Side-chain replacements in a nanobody directed at prefoldin subunit beta

The target was prefoldin subunit beta from the TACK group: MSYVEAKYRELLEEIESTRLRIAEFTAELQGIEEALSRLENLPDDAVLYERAGHIYVRRTKEETLIDLKARRNMLSSLIEELKKKENRARTELKQLVESVKAGEAGA

The starting nanobody, numbered sequentially like the target, was: EVQLAESGGGLVEPGGSLRLSCAASGRISSNIDLGWGRQAPGKQRELVATINSGGTTIYVDSVKGRFTISRDNAKNTVYLQMNSLKPEDTAVYYCNALLEILDFYFPVSWGQGTQVTVSS

Predicted structure:
């Protein structure tokens, strides 16, 4: 396998894996938005439960809002970072293909 | 919404057994966990056991090995088999429905409750 062929495959794998992670994080973000919407409809003194290993832990509405908003911000930042990574990989792949075509034509 | 109806409570001696039943009606999606909670006199309501649509169960530590939750999906009925009962198990037992979103569980319904009294 030539260096160019190995690099081409590596970039394709990076693009595909990055797209899959973006899809996973986007689905999780949608779940967070749904959870925030349901919290909005609860009384301020409502009690929720969170799974922690093999048990349920009681949570307040306030604690849960803080946690979910922090998770939302983190996921949004991760998705933006992954989109930038995907774009860089796609640009690099395009440049690799163009450089090969230019070499073949000059030959 | 989900409606829940409990039965099976009563008076029992320490070491005895009871089986609670809960008939669930309405729309029960796959992310609805069914289960049981209890409230002892002067205490906050606590979860006791849950079972999801796939049959995965979670118990509170104080009842592990003594209580068994089961679910009949065809009848939309949840059971709590309570063995080796102790006076500290005395409480009003409530059937419940919890909506799972991520790792959070939102109560969507509670039953009316059934009294369990463990006394000699």
């Amino acid at each position: 396998m030539s260096y160019v062929e190995a690099k081409y495959r590596e970039l394709l794998e990076e693009i595909e894996s990055t797209r899959l992670r973006i899809a996973e994080f986007t689905a999780e973000l949608q779940g967070i938005e749904e959870a925030l919407s349901r919290l909005e409809n609860l009384p301020d003194d409502a009690v929720l439960y969170e799974r922690a290993g093999h048990i349920y832990v009681r949570r307040t509405k306030e604690e849960t809002l803080i946690d979910l908003k922090a998770r939302r911000n983190m996921l949004s930042s991760l998705i933006e970072e992954l989109k930038k990574k995907e774009n860089r990989a796609r640009t690099e792949l395009k440049q690799l293909v163009e450089s090969v075509k230019a070499g073949e034509a000059g030959a | 919404e989900v409606q829940l109806a409990e039965s099976g409570g009563g008076l029992v001696e320490p070491g005895g057994s009871l089986r609670l039943s809960c008939a669930a009606s309405g729309r029960i999606s796959s992310n609805i966990d069914l289960g049981w909670g209890r409230q002892a006199p002067g205490k906050q309501r606590e979860l006791v056991a849950t079972i999801n649509s796939g049959g995965t169960t979670i118990y509170v530590d104080s009842v592990k090995g003594r209580f068994t939750i089961s679910r009949d999906n065809a009848k939309n009925t949840v059971y709590l088999q309570m063995n080796s009962l102790k006076p500290e198990d005395t409480a009003v037992y409530y059937c419940n429905a919890l909506l799972e979103i991520l790792d959070f569980y939102f109560p969507v319904s509670w039953g009316q409750g059934t009294q369990v009294t463990v006394s000699s």

All structures and outcomes came from a computational model, so each verdict is a prediction rather than a laboratory measurement.

1. With Thr50Trp + Tyr105Trp in the binder, the modelled interface deteriorated sharply. Thr50, in CDR2, had hydrogen-bonded to target Tyr56, while Tyr105, in CDR3, had lain against target Tyr49, Arg51 and Tyr56. The variant could not be placed reliably, perhaps because the indoles crowded this shared patch. The starting design remained the incumbent.

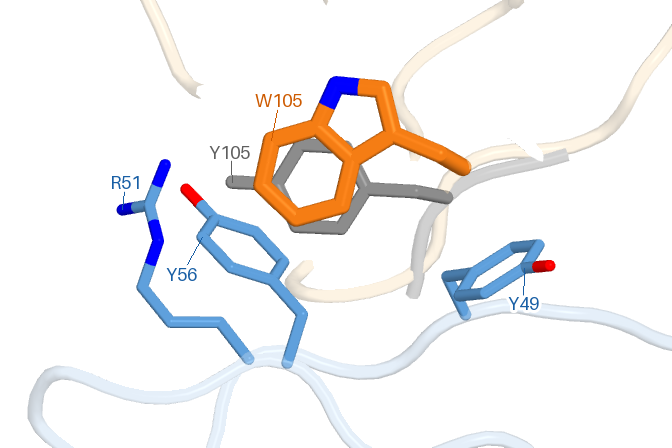
Tyr105Trp is shown near target Tyr49, Arg51 and Tyr56, with the old side chain gray, the new one orange and target residues blue. Here and below, any dashes link polar atoms that lie close in one sampled model; the text follows the consensus of the predictions, so the two can differ.

2. Predicted affinity also fell steeply with Tyr105Trp + Pro107Trp, and again no dependable complex emerged. Binder Pro107 had only grazed target Val47 and Leu48, but its ring may have constrained CDR3. The recurring Trp105 was an obvious suspect, although it was never tested alone.

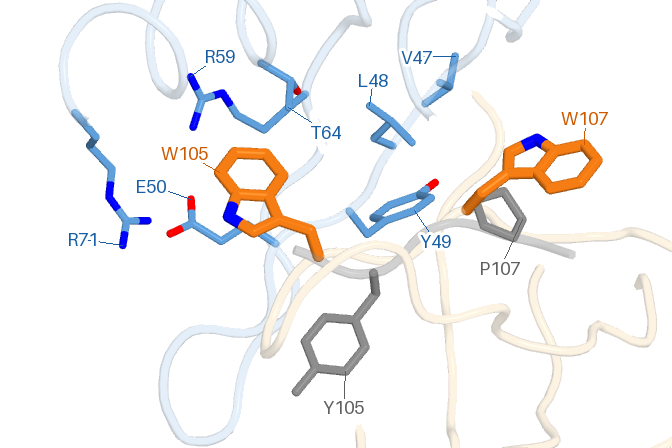
Tyr105Trp + Pro107Trp is shown with target Val47, Leu48, Tyr49 and Glu50.

3. Phe104Tyr + Tyr105Gly improved the modelled interface and became the incumbent. Binder Tyr104 kept the phenylalanine's packing on target Glu50, Thr64 and Leu68, reached target Arg59 and hydrogen-bonded to Asp67. Gly105 gave up side-chain packing but preserved the backbone hydrogen bond to target Tyr49. Binder Asp33 replaced Thr50 as a hydrogen-bond partner of target Tyr56, and binder Leu98 settled against Tyr49, suggesting that removing the ring had made room for neighbours.

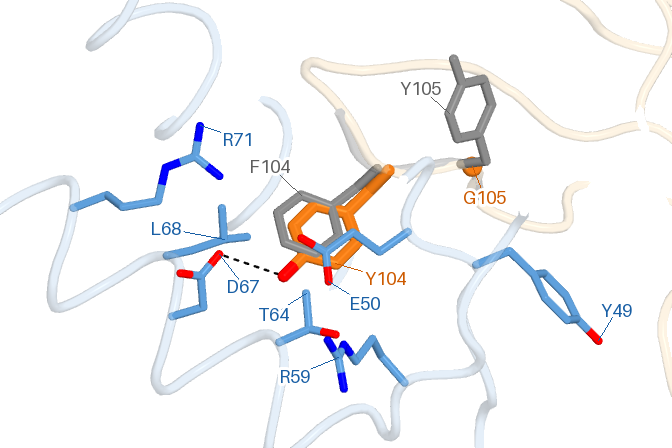
Phe104Tyr + Tyr105Gly is shown with target Tyr49, Glu50, Thr64, Asp67 and Leu68.

4. A large fall in predicted affinity followed Leu102Glu + Pro107Met, leaving the binding geometry uncertain. Binder Leu102 had covered Gly31 and Ile32 on a target helix, a nonpolar spot near acidic Glu28 that would plausibly disfavour a carboxylate. Losing the proline may also have loosened the loop.

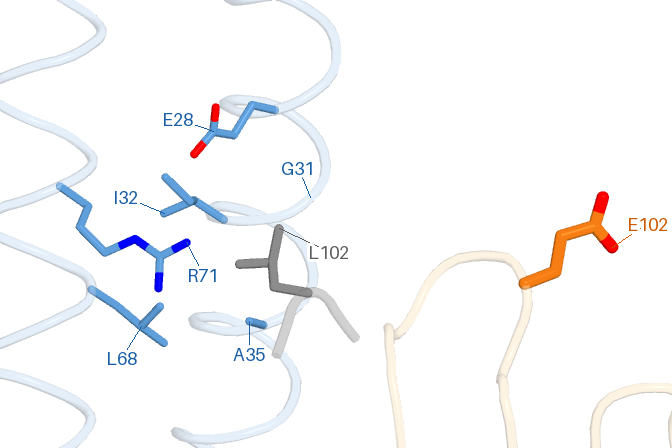
Leu102Glu is overlaid on the earlier design's pose, beside target Glu28, Gly31 and Ile32.

5. The modelled interface deteriorated severely with Asp103Glu + Pro107Gly. Binder Asp103 had made a backbone hydrogen bond with target Arg51 and a salt bridge with Arg71, while sitting close to the like-charged Glu50. No trustworthy arrangement was found for the variant, so neither the longer acid nor the flexible glycine could be singled out.

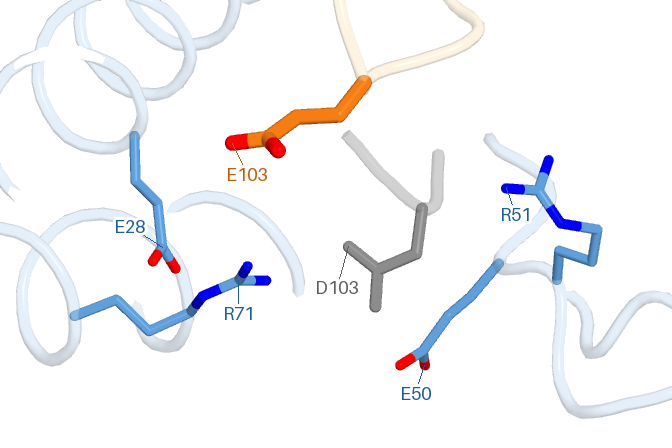
Asp103Glu is overlaid on the earlier design's pose, among target Glu50, Arg51 and Arg71.

6. For Leu98Ile + Tyr104Phe, predicted affinity fell. In CDR3, the β-branched Ile98 failed to maintain leucine's contact with target Tyr49. Phe104 still packed on target Glu50, Thr64 and Leu68, but lost the Asp67 hydrogen bond and the contact with target Arg59. This was consistent with a useful hydroxyl at 104, though either replacement could have mattered.

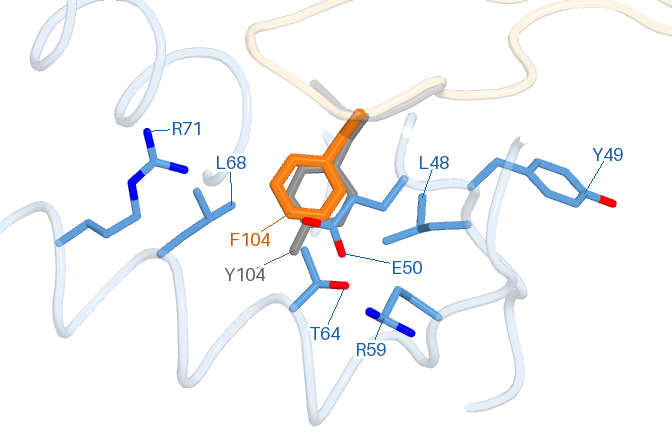
Tyr104Phe is shown with target Glu50, Arg59, Thr64 and Leu68.

7. Ile101Met + Tyr104Val made the modelled interface deteriorate drastically, and the nanobody's position became unclear. Binder Ile101 had rested on the target helix at Glu34, Ala35 and Arg38. Methionine was a more flexible substitute, and valine was probably too short to span the gap between target strand and helix as Tyr104 had. Variant 3 remained the incumbent.

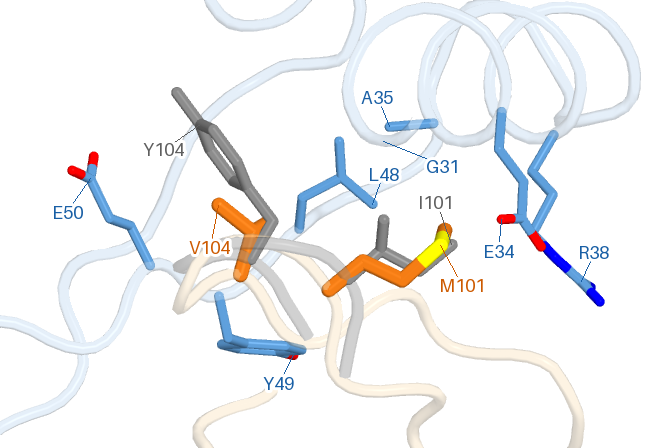
Ile101Met + Tyr104Val is shown with target Glu34, Ala35, Arg38 and Glu50.

8. Predicted affinity fell with Leu102Phe + Gly105Arg. Binder Phe102 kept target Ile32 and reached Glu28 and Leu68, but left Gly31. Arg105 retained the backbone bond and packed on target Tyr56, yet brought positive charge close to target Arg51. Binder Asp33, Leu98 and Glu100 lost their respective interactions with target Tyr56, Tyr49 and Arg51, as though the new side chain had displaced them.

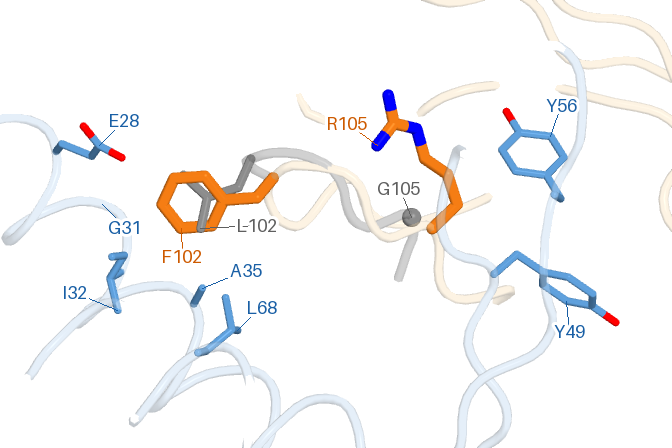
Leu102Phe + Gly105Arg is shown with target Glu28, Ile32, Tyr49, Tyr56 and Leu68.

9. With Tyr59Arg + Leu102Tyr, predicted affinity rose, and this variant became the incumbent. Binder Tyr102 kept leucine's contacts with target Gly31 and Ile32, extended to Leu68, and both packed against and hydrogen-bonded to Glu28 and Arg71. A ring with a polar tip seemed well suited to a nonpolar patch edged by charges. Binder position 59, in CDR2, made no lasting contact before or after, although an indirect contribution could not be excluded.

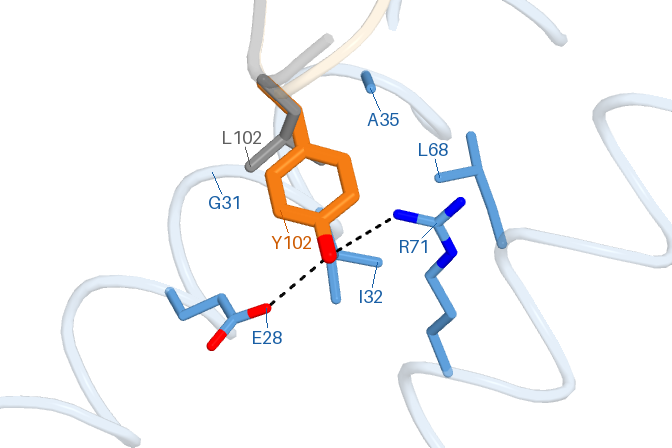
Leu102Tyr is shown with target Glu28, Gly31, Ile32, Leu68 and Arg71.

10. The pair Tyr104His + Phe106Ile caused a steep deterioration of the modelled interface. Binder His104 held target Glu50 and Thr64 but no longer reached Arg59, Asp67 or Leu68. Phe106 had filled a largely hydrophobic site formed by target Ala35, Arg38, Leu39, Leu42 and Leu48, whereas isoleucine touched only Leu48. Both smaller residues apparently left their sites underfilled.

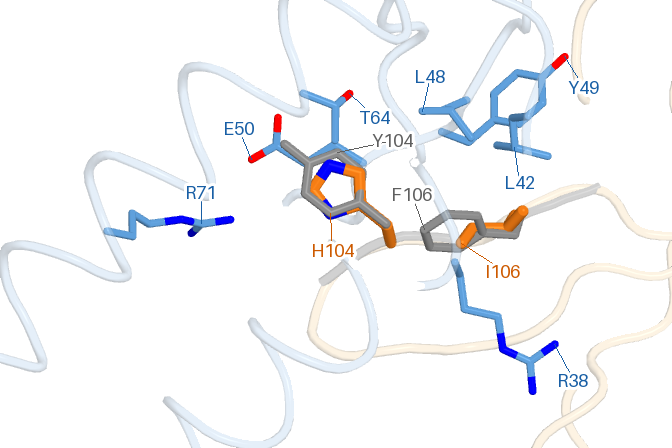
Tyr104His + Phe106Ile is shown with target Arg38, Leu42, Leu48, Glu50 and Thr64.

11. Ile101Phe + Gly105Tyr lowered predicted affinity. Binder Phe101 kept target Ala35 but exchanged Glu34 and Arg38 for Leu48. The restored Tyr105 packed on target Tyr56, while binder Asp33 lost its hydrogen bond to that residue and its salt bridge to target Arg51. Binder Thr50 regained its bond to Tyr56, as in variant 8, again suggesting that bulk at 105 rearranged this patch.

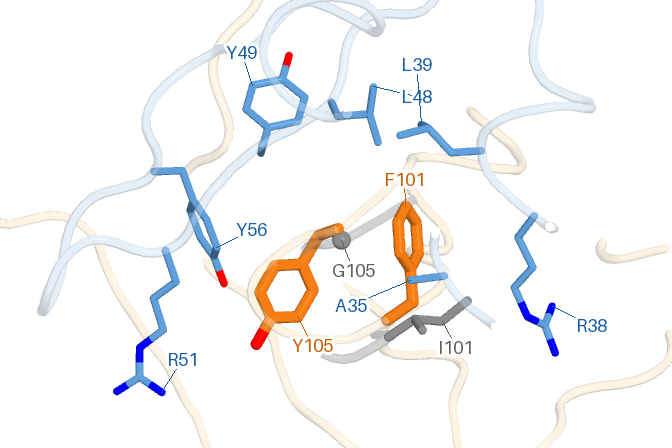
Ile101Phe + Gly105Tyr is shown with target Ala35, Arg38, Leu48, Tyr49 and Tyr56.

12. Predicted affinity fell far below the incumbent's with Tyr104Arg + Phe106Val. Binder Arg104 formed salt bridges with target Glu50 and Asp67, but approached the positive target Arg59 and stopped packing on Thr64 and Leu68. The nanobody shifted, with Val106 leaving the phenylalanine's site for target Glu50 and Leu68. The new ion pairs evidently did not compensate for the loss of both aromatic rings.

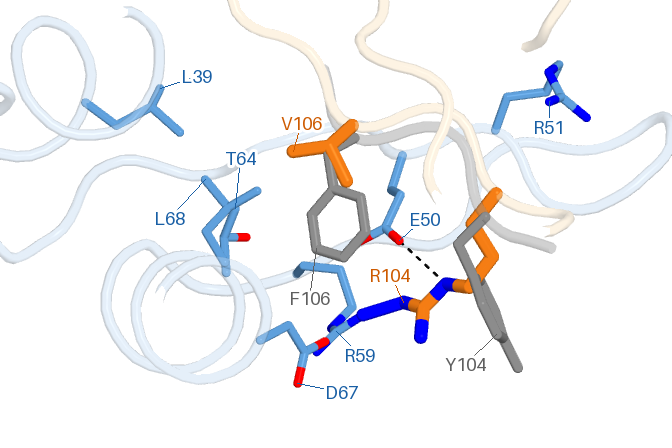
Tyr104Arg + Phe106Val is shown near target Leu39, Glu50, Arg59 and Asp67, with the old binder overlaid on the new pose.

13. The modelled interface improved with Leu99Glu + Asp103Asn, which became the incumbent. In CDR3, Leu99 had merely brushed target Arg38, whereas glutamate formed a salt bridge with it. Asn103 gave up the salt bridge to target Arg71 but kept its backbone bond to Arg51 and added a side-chain hydrogen bond to that residue's backbone. A neutral amide may also have suited the neighbourhood of target Glu50. The gain came even though binder Tyr102 lost Arg71 and binder Asp33 lost its salt bridge to Arg51.

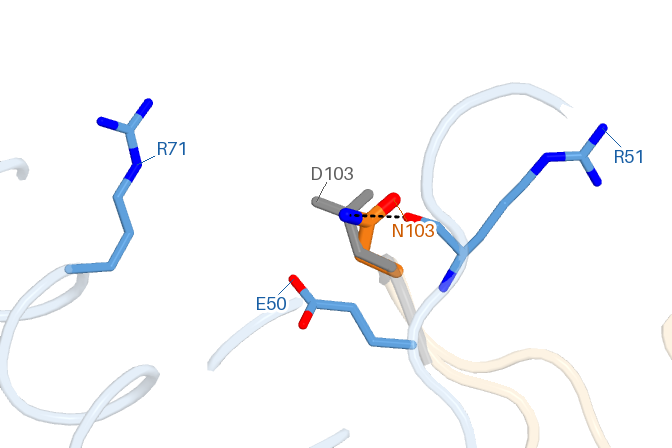
Asp103Asn is shown with target Glu50, Arg51 and Arg71.

14. Asn103Arg + Phe106Trp brought a fall in predicted affinity. Binder Arg103 gained a salt bridge to target Glu50 at the cost of asparagine's side-chain bond to the Arg51 backbone. Trp106 kept target Arg38, Leu42 and Leu48 but lost Ala35 and Leu39, perhaps being too broad to seat as phenylalanine had. Binder Tyr104 and Pro107 also withdrew from Leu48.

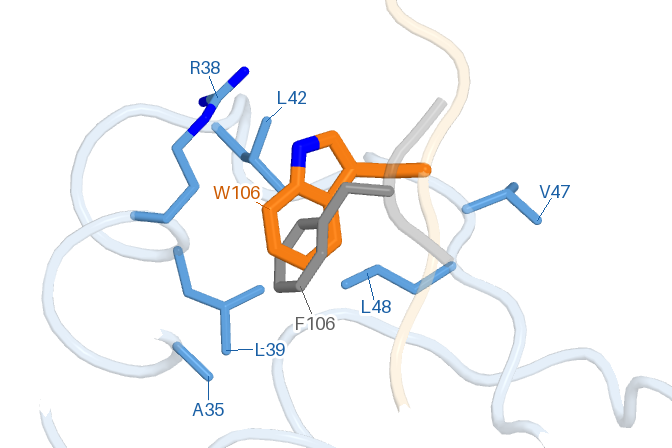
Phe106Trp is shown with target Ala35, Arg38, Leu39, Leu42 and Leu48.

15. The modelled interface deteriorated greatly with Tyr102Arg + Tyr104Trp. Binder Arg102 formed a salt bridge with target Glu28, but lost Leu68 and lay near the like-charged Arg71. In the incumbent, Tyr104 packed on target Leu48, Glu50, Thr64 and Leu68, no longer bonding to Asp67; tryptophan kept this packing and added target Tyr49 and Arg59. Repulsion or crowding was possible, but the contacts did not explain so large a loss.

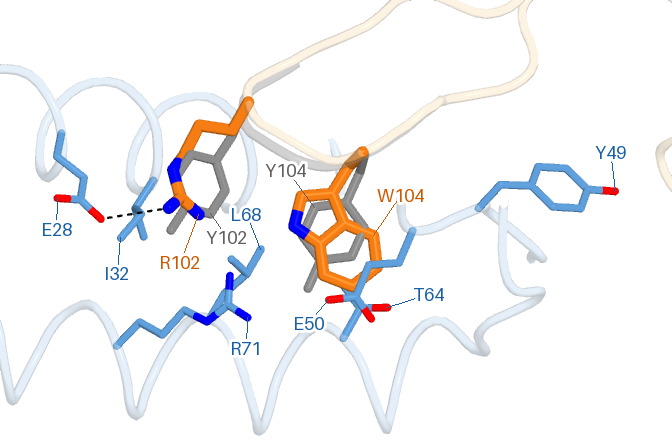
Tyr102Arg + Tyr104Trp is shown with target Glu28, Ile32, Glu50, Leu68 and Arg71.

16. With Asp33Ser + Leu98Phe, predicted affinity fell. In CDR1, the shorter Ser33 scarcely reached target Tyr56, to which aspartate had hydrogen-bonded. Binder Phe98 kept target Tyr49 but lost Tyr56, and binder Pro107 came away from target Leu48 and Tyr49. Both replacements thus appeared to loosen the hold on Tyr56.

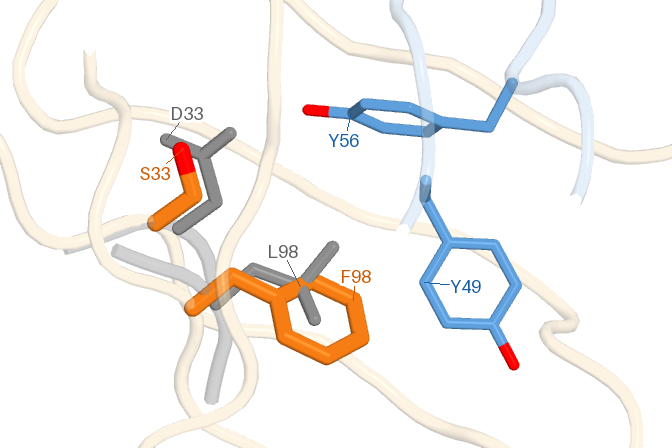
Asp33Ser + Leu98Phe is shown with target Tyr49 and Tyr56.

17. Tyr104Gln + Gly105Arg produced a large fall in predicted affinity. Of the tyrosine's packing partners, binder Gln104 retained only target Thr64. Arg105 hydrogen-bonded to target Tyr56, but sat near the positive Arg51 and lost the backbone bond to Tyr49. Binder Asp33 and Leu98 lost their hold on the target's tyrosines, and new hydrogen bonds from binder Gln44, Leu47 and Thr50 did not make up the difference.

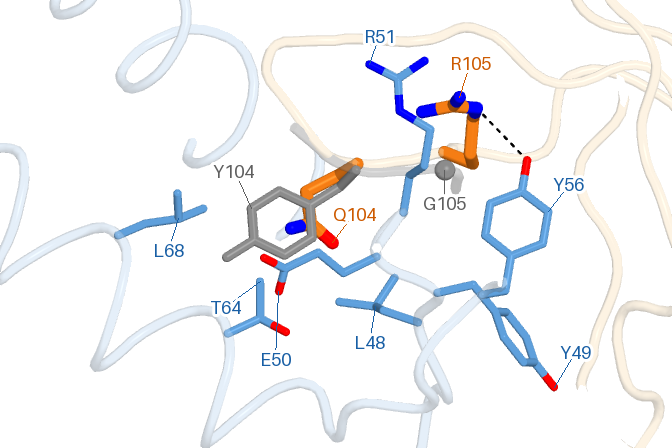
Tyr104Gln + Gly105Arg is shown with target Tyr49, Glu50, Arg51, Tyr56 and Thr64.

The best design overall was variant 13, carrying Tyr59Arg + Leu99Glu + Leu102Tyr + Asp103Asn + Phe104Tyr + Tyr105Gly. Its complex was modelled with confidence, and its predicted affinity was far above that of the starting nanobody.

Its sequence was: EVQLAESGGGLVEPGGSLRLSCAASGRISSNIDLGWGRQAPGKQRELVATINSGGTTIRVDSVKGRFTISRDNAKNTVYLQMNSLKPEDTAVYYCNALEEIYNYGFPVSWGQGTQVTVSS

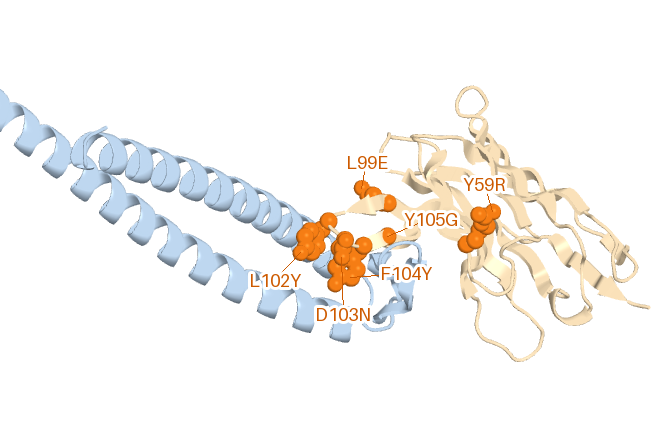
The whole final complex is shown with the target pale blue, the binder pale orange and side chains differing from the start as orange spheres.

The predictions favoured a CDR3 that paired with a target strand, through backbone bonds from binder 103 to Arg51 and 105 to Tyr49, while packing against the adjoining helices. They preferred tyrosine at binder 102 for the target's Glu28, Gly31, Ile32 and Leu68 patch, tyrosine at 104 between Glu50, Thr64 and Leu68, and phenylalanine at 106 in the site around Leu39 and Leu48. Binder Ile101 and Pro107 completed this packing.

Around that core, they favoured an acid at binder 99 facing target Arg38, a neutral amide at 103 and glycine at 105. The glycine apparently left room for binder Asp33, Leu98 and Glu100 to engage the target's Tyr49, Arg51 and Tyr56 patch, which binder Leu47, Thr50 and Ile58 also covered.

Because replacements came in pairs, these single-position preferences remained inferences. The predictions argued against bulk at binder 105, charge at 102, smaller or larger substitutes for Tyr104 and Phe106, and loss of Pro107. A new salt bridge accompanied a predicted gain where the aromatic packing was preserved, but rescued no variant that gave up one of those rings.